Designing a minibinder against a DUF2867 protein

The target is a DUF2867 domain-containing protein from Mycobacteriales, and the sequence here may be just one domain of it.

Target sequence: MERLSYIDEHARSIAANRDRVWQALLNVVCKDPADPATVPAGFVLDAAEAPSRLALSGQHWFSRYALIFELDEQDANRTRVRARSLANFPGLHGKIYRALVIGSGGHRLVVRRLLRRIEAAA

Starting binder, 83 residues: MRERFAPEVDLSDPSLESAVLVYEFPPDRSRAEIKREAREAAEARAEEARRKGFDVVVRRVSVRRQGDEWRAYAWVERLPPAQ

Folding the sequences together gives this model.
């Protein structure tokens, strides 16, 4: 298995305790929030550590990628969610695909929307 | 057999409530072998945590085919202190 290169990290501070934010994360990303293995198409579960970390990975035609959510309790009623993205884009096809997805800003918008959805569900 | 992000999952984290450990297997293994080996690995991880004072149990193991490999999912849970 190839190691994935770091892409970026986005964070949001949410006014809720970590257990509530963890449940919100599962509600947003899982088909069945009671089962973290029910992640969306294009992803598979790599690890879950309730209530602090959810690691997903996947493979698209020209990319292997990971999306890792980490929840840090800032105080009793405030939780920081970090979404870390890693990916490889092999070959010329991968370079073109990277430009279309990452260079365009589309990836950033999708991840920031996920964080807003988590906040709204908390 | 290889654990995804192993050994990065920390079953001795004081805040841990539960975890799903994910193991990869090459395509030439049977489902029975995969389930047994993944359960044994998860039980070893849980025993390590118990030796450090964290009462962790393996609840179940499931096996799924993912492309050209097998993945086994071991659900583990931190038991609350005895009442």

The site centers on the target's strand residues Val44 to Ala50, where hydrophobic side chains mix with the acidic Asp46 and Glu49. Nearby lie its Arg53, a loop carrying Asp35, and a helix carrying Arg18 and Asp19.

All structures and binding effects here are computed predictions, plausible but unmeasured. Each mutant is made from the working design, meaning the best binder so far, and compared with it. Replaced residues always belong to the binder.

1. Is there any binding benefit from serine in place of Glu17, which packs against target Pro51, pairs its backbone with target Ala50 and lies near the like-charged target Asp19? None, it is a predicted liability. Serine keeps the pairing and adds a hydrogen bond to the Ala50 backbone, but loses Pro51. Binder Arg4 and Val22 also lose target Ser57 and Leu45, respectively. These losses may outweigh the relief of charge repulsion.

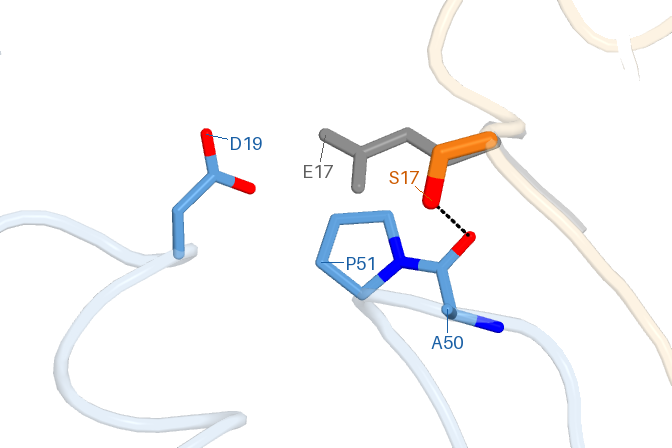
Serine in place of Glu17, with the old side chain gray, the new one orange, and target Asp19, Ala50 and Pro51 blue. Here and below, any dashes link polar atoms that lie close in one sampled model; the text counts only contacts that most of the models share.

2. With glutamate in place of Lys35, a second-helix residue with no lasting target contact, does the mutant retain, exceed or fall short of the working design's binding? It is predicted to exceed it, and the replacement is kept. The glutamate also stays clear of the target, though binder Gln66 now rests against target Val44. The benefit is presumably indirect, since that contact also appeared in the first mutant.

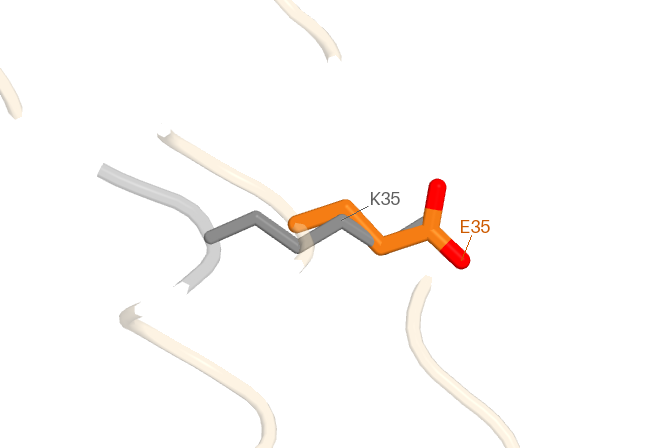
Glutamate in place of Lys35, with no target residue close enough to draw.

3. Should proline in place of Ala6, a first-helix residue with no steady partner on the target, count as a gain of binding? No, it loses predicted binding. Proline grazes target Arg53, and binder Gln66 leaves target Val44. Lacking a backbone amide hydrogen, proline may unsettle the helix.

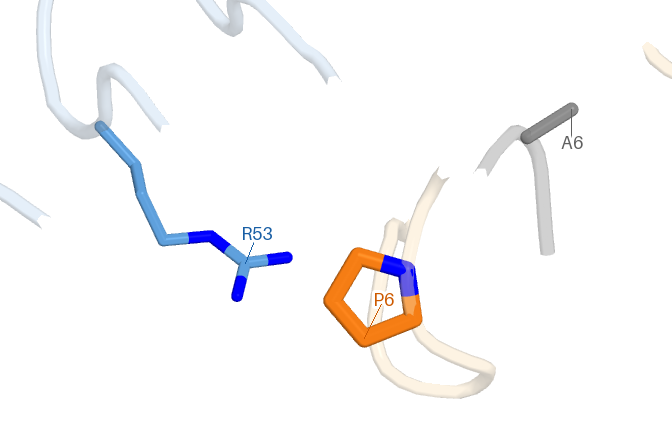
Proline in place of Ala6 near target Arg53, with the old binder laid onto the new pose.

4. Do threonine in place of Ser15, methionine in place of Val20 and tyrosine in place of Arg71 disrupt association? Ser15 skims target Arg18, Ala50 and Pro51, while Val20 packs against target Leu45 and Ala48 and pairs with the latter's backbone. Arg71 lies against target Val44, hydrogen-bonds to the target's Leu45 backbone and forms a salt bridge with its Asp46. Yes, modelled association is severely disrupted, and no reliable complex emerges. Losing the arginine's bonds is a plausible cause, but the replacements cannot be separated.

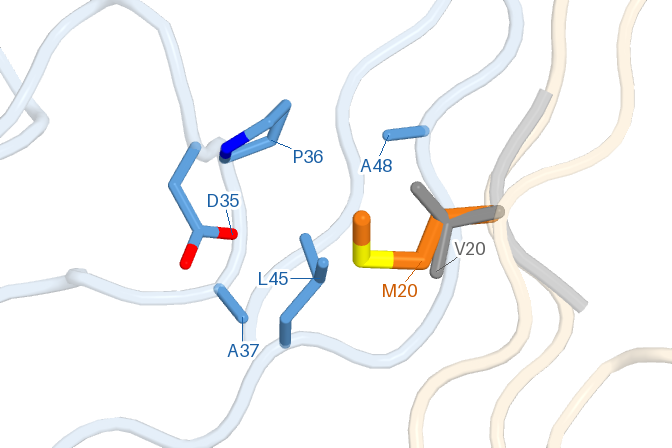
Methionine in place of Val20, with target Asp35, Pro36, Ala37, Leu45 and Ala48.

5. Is affinity likely to rise or fall with threonine in place of Val22, a first-strand residue resting against target Asp46? It is predicted to fall. Threonine keeps that contact and adds a hydrogen bond to the Asp46 backbone, which perhaps fails to repay the cost of taking a hydroxyl out of water.

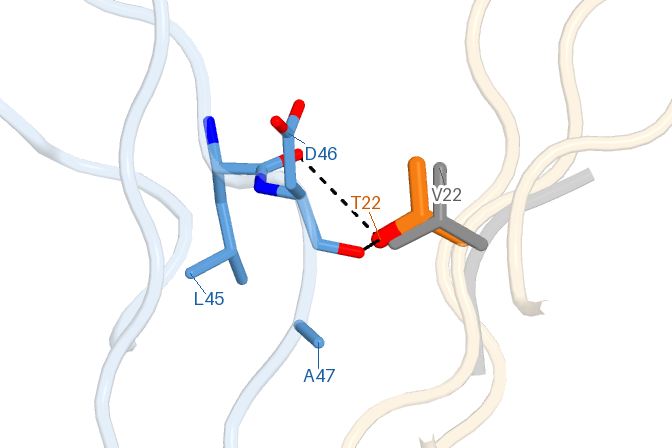
Threonine in place of Val22, with target Leu45, Asp46 and Ala47.

6. Does binding benefit from lysine in place of Glu8, histidine in place of Ala19 and asparagine in place of Arg71? Glu8 brushes target Glu49 and Arg53, Ala19 brushes target Ala48 and Glu49, and Arg71 grips target Val44 through Asp46. No, the set is a large predicted liability, leaving the binder's placement uncertain. Asparagine lacks arginine's reach and charge, though the other replacements may share the blame.

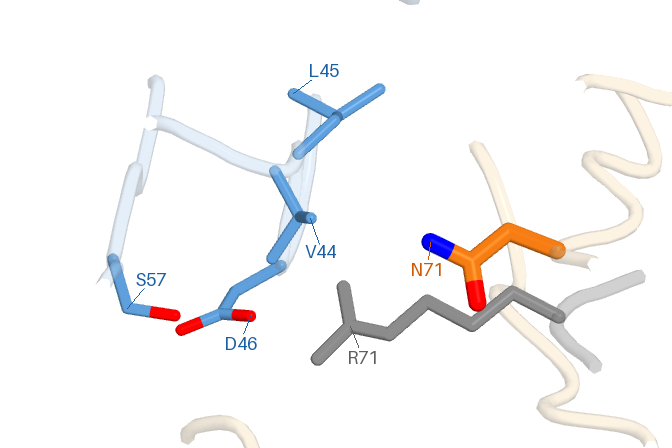
Asparagine in place of Arg71, with target Val44, Leu45, Asp46 and Ser57.

7. With only tryptophan in place of Arg71, the third-strand partner of target Val44, Leu45 and Asp46, does binding match, exceed or fall short of the working design's? It falls far short in the prediction. Tryptophan still packs against Val44, but the Leu45 hydrogen bond and Asp46 salt bridge are gone. This suggests that the position needs arginine's polar interactions, and that bulk is no substitute.

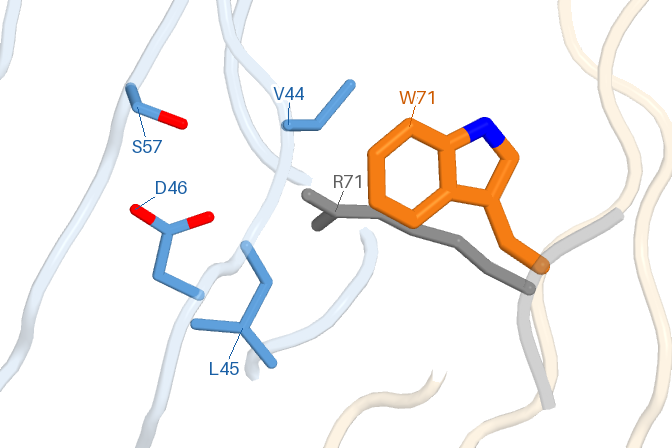
Tryptophan in place of Arg71, with target Val44, Leu45, Asp46 and Ser57.

8. Do arginine in place of Phe5, aspartate in place of Leu16 and asparagine in place of Ala19 make a gain-of-binding mutant? Phe5 leans on target Asp46 and Leu16 on target Glu49, while Ala19 just reaches target Ala48 and Glu49. No, predicted binding drops sharply, with no dependable bound arrangement. Aspartate might repel Glu49 where leucine packed against it, but that effect is not isolated.

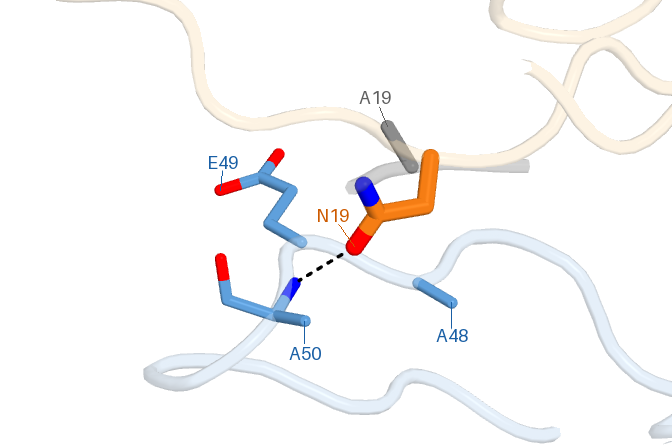
Asparagine in place of Ala19, with target Ala48, Glu49 and Ala50.

9. Is association disrupted by valine in place of Phe5, lysine in place of Val20 and isoleucine in place of Arg71, residues that together cover target Val44, Leu45, Asp46 and Ala48? Yes, it is predicted to suffer badly, and the binder cannot be placed with confidence. Lysine brings charge to a hydrophobic patch and isoleucine cannot form a salt bridge, so either could contribute, as could losing the ring.

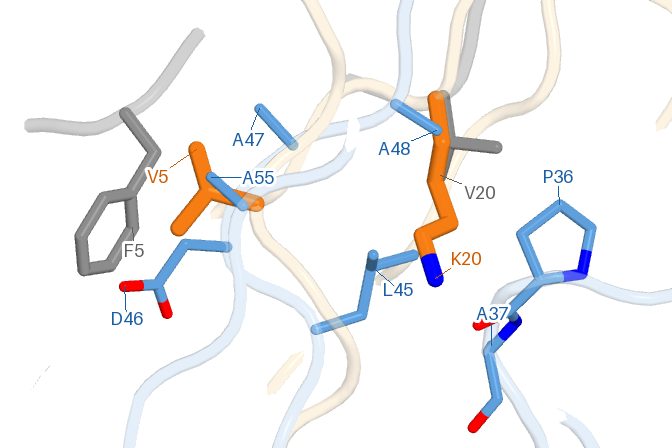
Valine in place of Phe5 and lysine in place of Val20, laid onto the earlier design's pose near target residues including Leu45, Asp46 and Ala48.

10. Is the binder likely to gain or lose affinity with serine in place of Glu8, a first-helix residue in light contact with target Glu49 and Arg53? It is expected to lose a great deal. Serine makes the same faint contacts, so they do not explain the drop. A loose attraction between glutamate and Arg53 may matter.

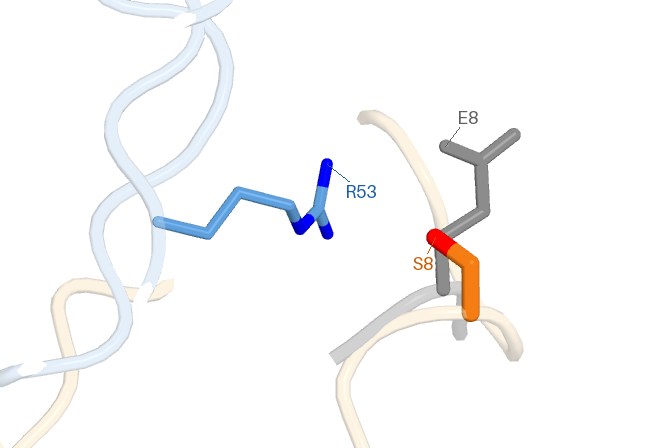
Serine in place of Glu8, with target Arg53.

11. Is there any benefit from phenylalanine in place of Ser15, a loop residue that skims target Arg18, Ala50 and Pro51? None, it is a computed liability for binding. The ring only grazes the same residues, so it probably adds hydrophobic surface without finding anywhere to bury it.

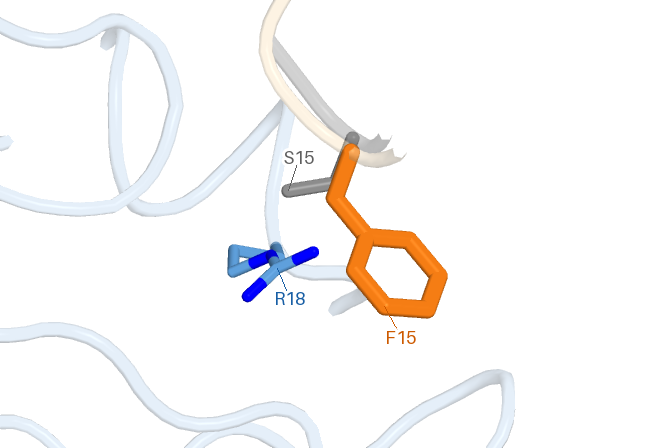
Phenylalanine in place of Ser15, with target Arg18.

12. With isoleucine in place of Arg60, a second-strand residue that just reaches target Asp35, does the mutant retain, exceed or fall short of the working design's binding? It is predicted to fall far short. Isoleucine has no lasting target contact. Binder Tyr73 gains a hydrogen bond to the target's Leu45 backbone, but binder Arg71 comes away from target Val44. That shift, or losing positive charge near Asp35, may be responsible.

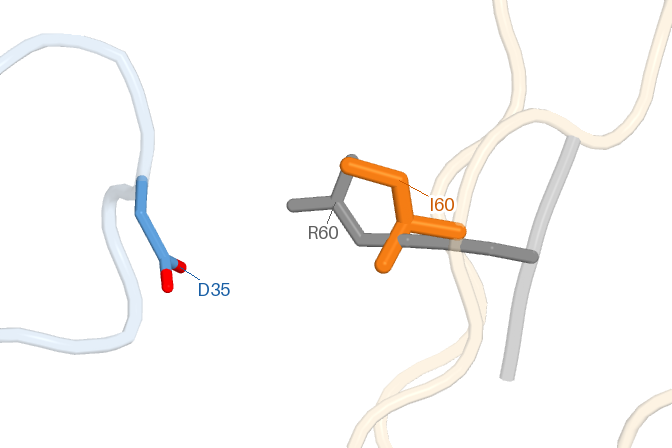
Isoleucine in place of Arg60, with target Asp35.

13. Should tyrosine in place of Leu16, the loop residue resting on target Glu49, be considered a gain of binding? No, it brings a large predicted loss, and no trustworthy complex is left to inspect. The larger, stiffer side chain may fit poorly just ahead of the binder's first strand.

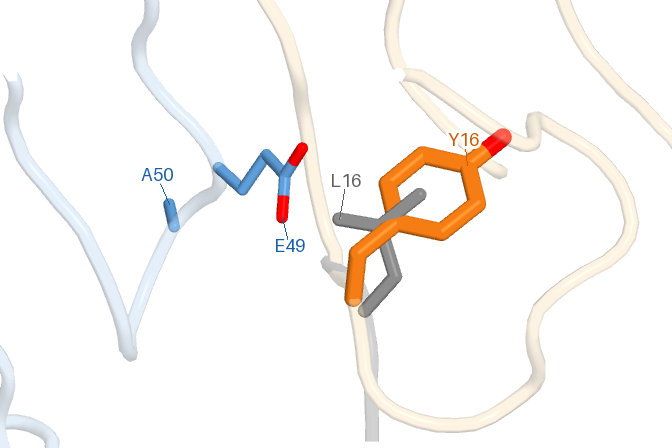
Tyrosine in place of Leu16, with target Glu49 and Ala50.

14. Does isoleucine in place of Gln66, which meets target Val44 from the second strand, disrupt association? Yes, modelled association is strongly disrupted. Isoleucine still meets Val44, but binder Arg64 loses its salt bridge to target Asp35. The branched side chain may disturb the strand, so that a seemingly good hydrophobic match costs a nearby charge pair.

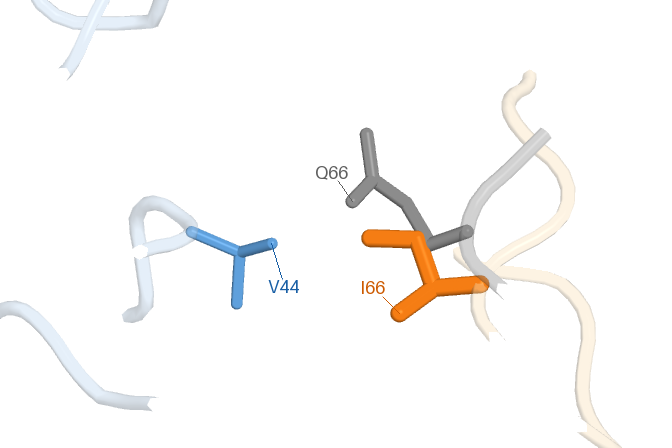
Isoleucine in place of Gln66, with target Val44.

15. Is affinity likely to rise or fall with tryptophan in place of Phe5, aspartate in place of Glu8 and glutamate in place of Ser15? Phe5 rests on target Asp46, Glu8 brushes target Glu49 and Arg53, and Ser15 skims target Arg18, Ala50 and Pro51. Affinity is expected to fall. Tryptophan keeps Asp46 and adds target Ile68, aspartate keeps the light contacts, and the new glutamate forms a salt bridge with Arg18. These contacts do not explain the loss, though shortening Glu8 is one candidate.

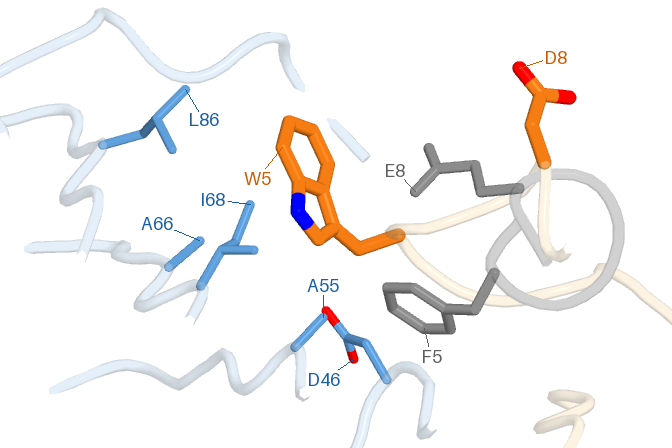
Tryptophan in place of Phe5 and aspartate in place of Glu8 near target residues including Asp46, Ala55 and Ile68, with the old binder laid onto the new pose.

16. Does binding benefit from tryptophan in place of Leu16, leucine in place of Glu17 and lysine in place of Arg64? Leu16 contacts target Glu49, and Glu17 sits by target Asp19, Ala50 and Pro51. Arg64 forms a salt bridge with target Asp35 and a hydrogen bond to the target's Ala37 backbone. No, this is a major predicted liability, with no convincing docked position. Tryptophan may fit poorly, as tyrosine seemed to there, but any of the replacements could contribute.

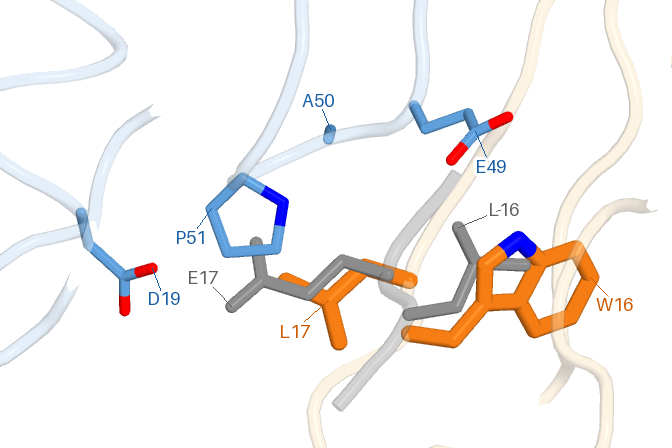
Leucine in place of Glu17 and tryptophan in place of Leu16, with target Asp19, Glu49, Ala50 and Pro51.

17. With arginine in place of Pro7, a first-helix residue without a steady target contact, does binding match, exceed or fall short of the working design's? Predicted binding exceeds it, and the replacement is carried forward. Arginine finds no steady partner either, so contacts offer no explanation. Removing proline may let the helix form more regularly.

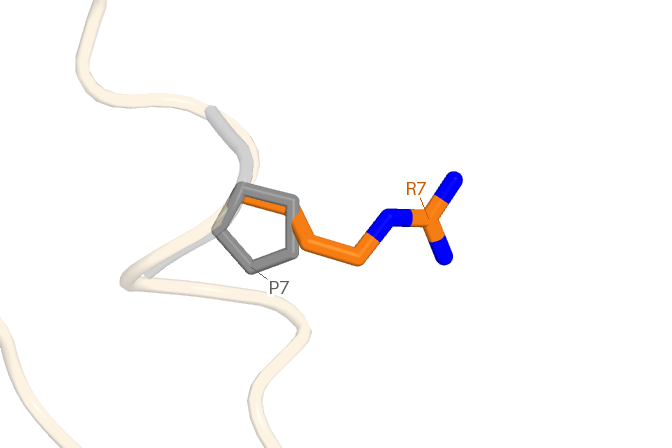
Arginine in place of Pro7, with no target residue close enough to draw.

18. Now that binder Arg7 is next door, is proline in place of Ala6, which still has no lasting target contact, a gain of binding? No, predicted binding again weakens. Proline stays off the target, and binder Trp75 gains contact with target Ala37. Binder Arg7 presses against the like-charged target Arg53, which loses its salt bridge to binder Glu8. A distorted helix may be trading attraction for repulsion.

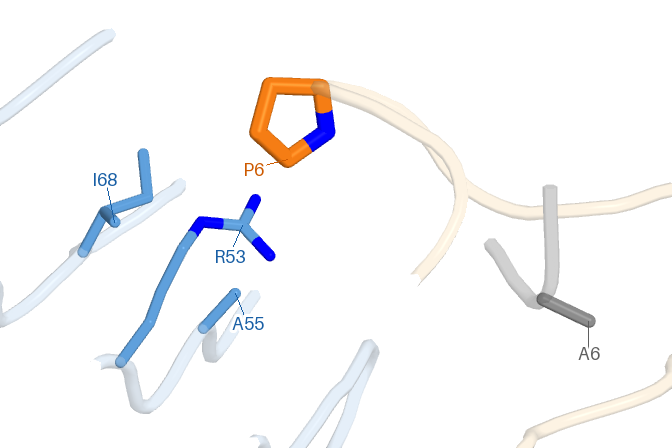
Proline in place of Ala6 near target Arg53, Ala55 and Ile68, with the old binder laid onto the new pose.

19. Do arginine in place of Glu17, valine in place of Ala74 and phenylalanine in place of Trp75 disrupt association? Glu17 contacts target Ala50 and Pro51 near the acidic target Asp19. On the third strand, Ala74 has no steady target partner and Trp75 lies against target Asp35 and Pro36. No, association is predicted to improve, and all three are kept. Arginine gives up Pro51 but preserves the Ala50 backbone pairing, and it packs against Asp19 with a salt bridge. Valine stays off the target, phenylalanine keeps only Asp35, and binder Ser15 gains a hydrogen bond to target Arg18. Turning repulsion into attraction is an appealing explanation, though no mutant isolates it.

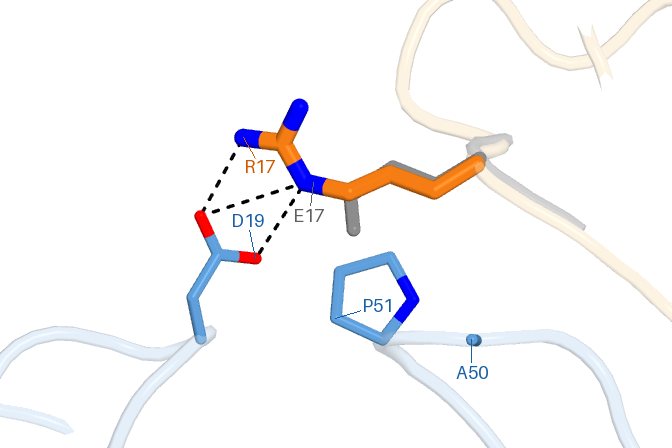
Arginine in place of Glu17, with target Asp19, Ala50 and Pro51.

This last mutant is the best design overall, predicted to bind far better than the start. It carries arginine in place of both Pro7 and Glu17, glutamate in place of Lys35, valine in place of Ala74 and phenylalanine in place of Trp75.

Final binder: MRERFAREVDLSDPSLRSAVLVYEFPPDRSRAEIEREAREAAEARAEEARRKGFDVVVRRVSVRRQGDEWRAYVFVERLPPAQ

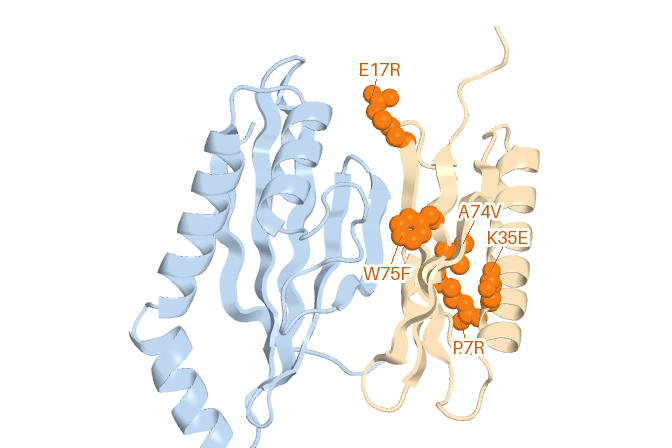
The final complex, with the target pale blue, the binder pale orange and side chains that differ from the start as orange spheres.

What does this target want from a binder? The predictions favor a strand whose backbone pairs with target Ala48 and Ala50, here through binder positions 17, 18 and 20. Compact hydrophobic side chains accompany the pairing: binder Val20 against target Pro36, Leu45 and Ala48, Val22 against target Asp46, and Leu16 against target Glu49. The binder's Phe5, Tyr73 and Phe75 add aromatic packing.

Around this core, the predictions favor long side chains of complementary charge. Binder Arg71 pairs with target Asp46, Arg64 with target Asp35, Arg17 with target Asp19, and Glu8 with target Arg53. Single replacements support keeping the binder's Arg71 and Glu8, along with its Arg60, Gln66 and small, polar Ser15, while the case for Arg17 and Arg64 is less direct.

They disfavor proline at binder positions 6 and 7, aromatic rings at 15, 16 and 71, serine at 8 and 17, threonine at 22, and isoleucine at 60 and 66. An added contact does not guarantee better predicted binding, and positions with no steady target contact can still improve it.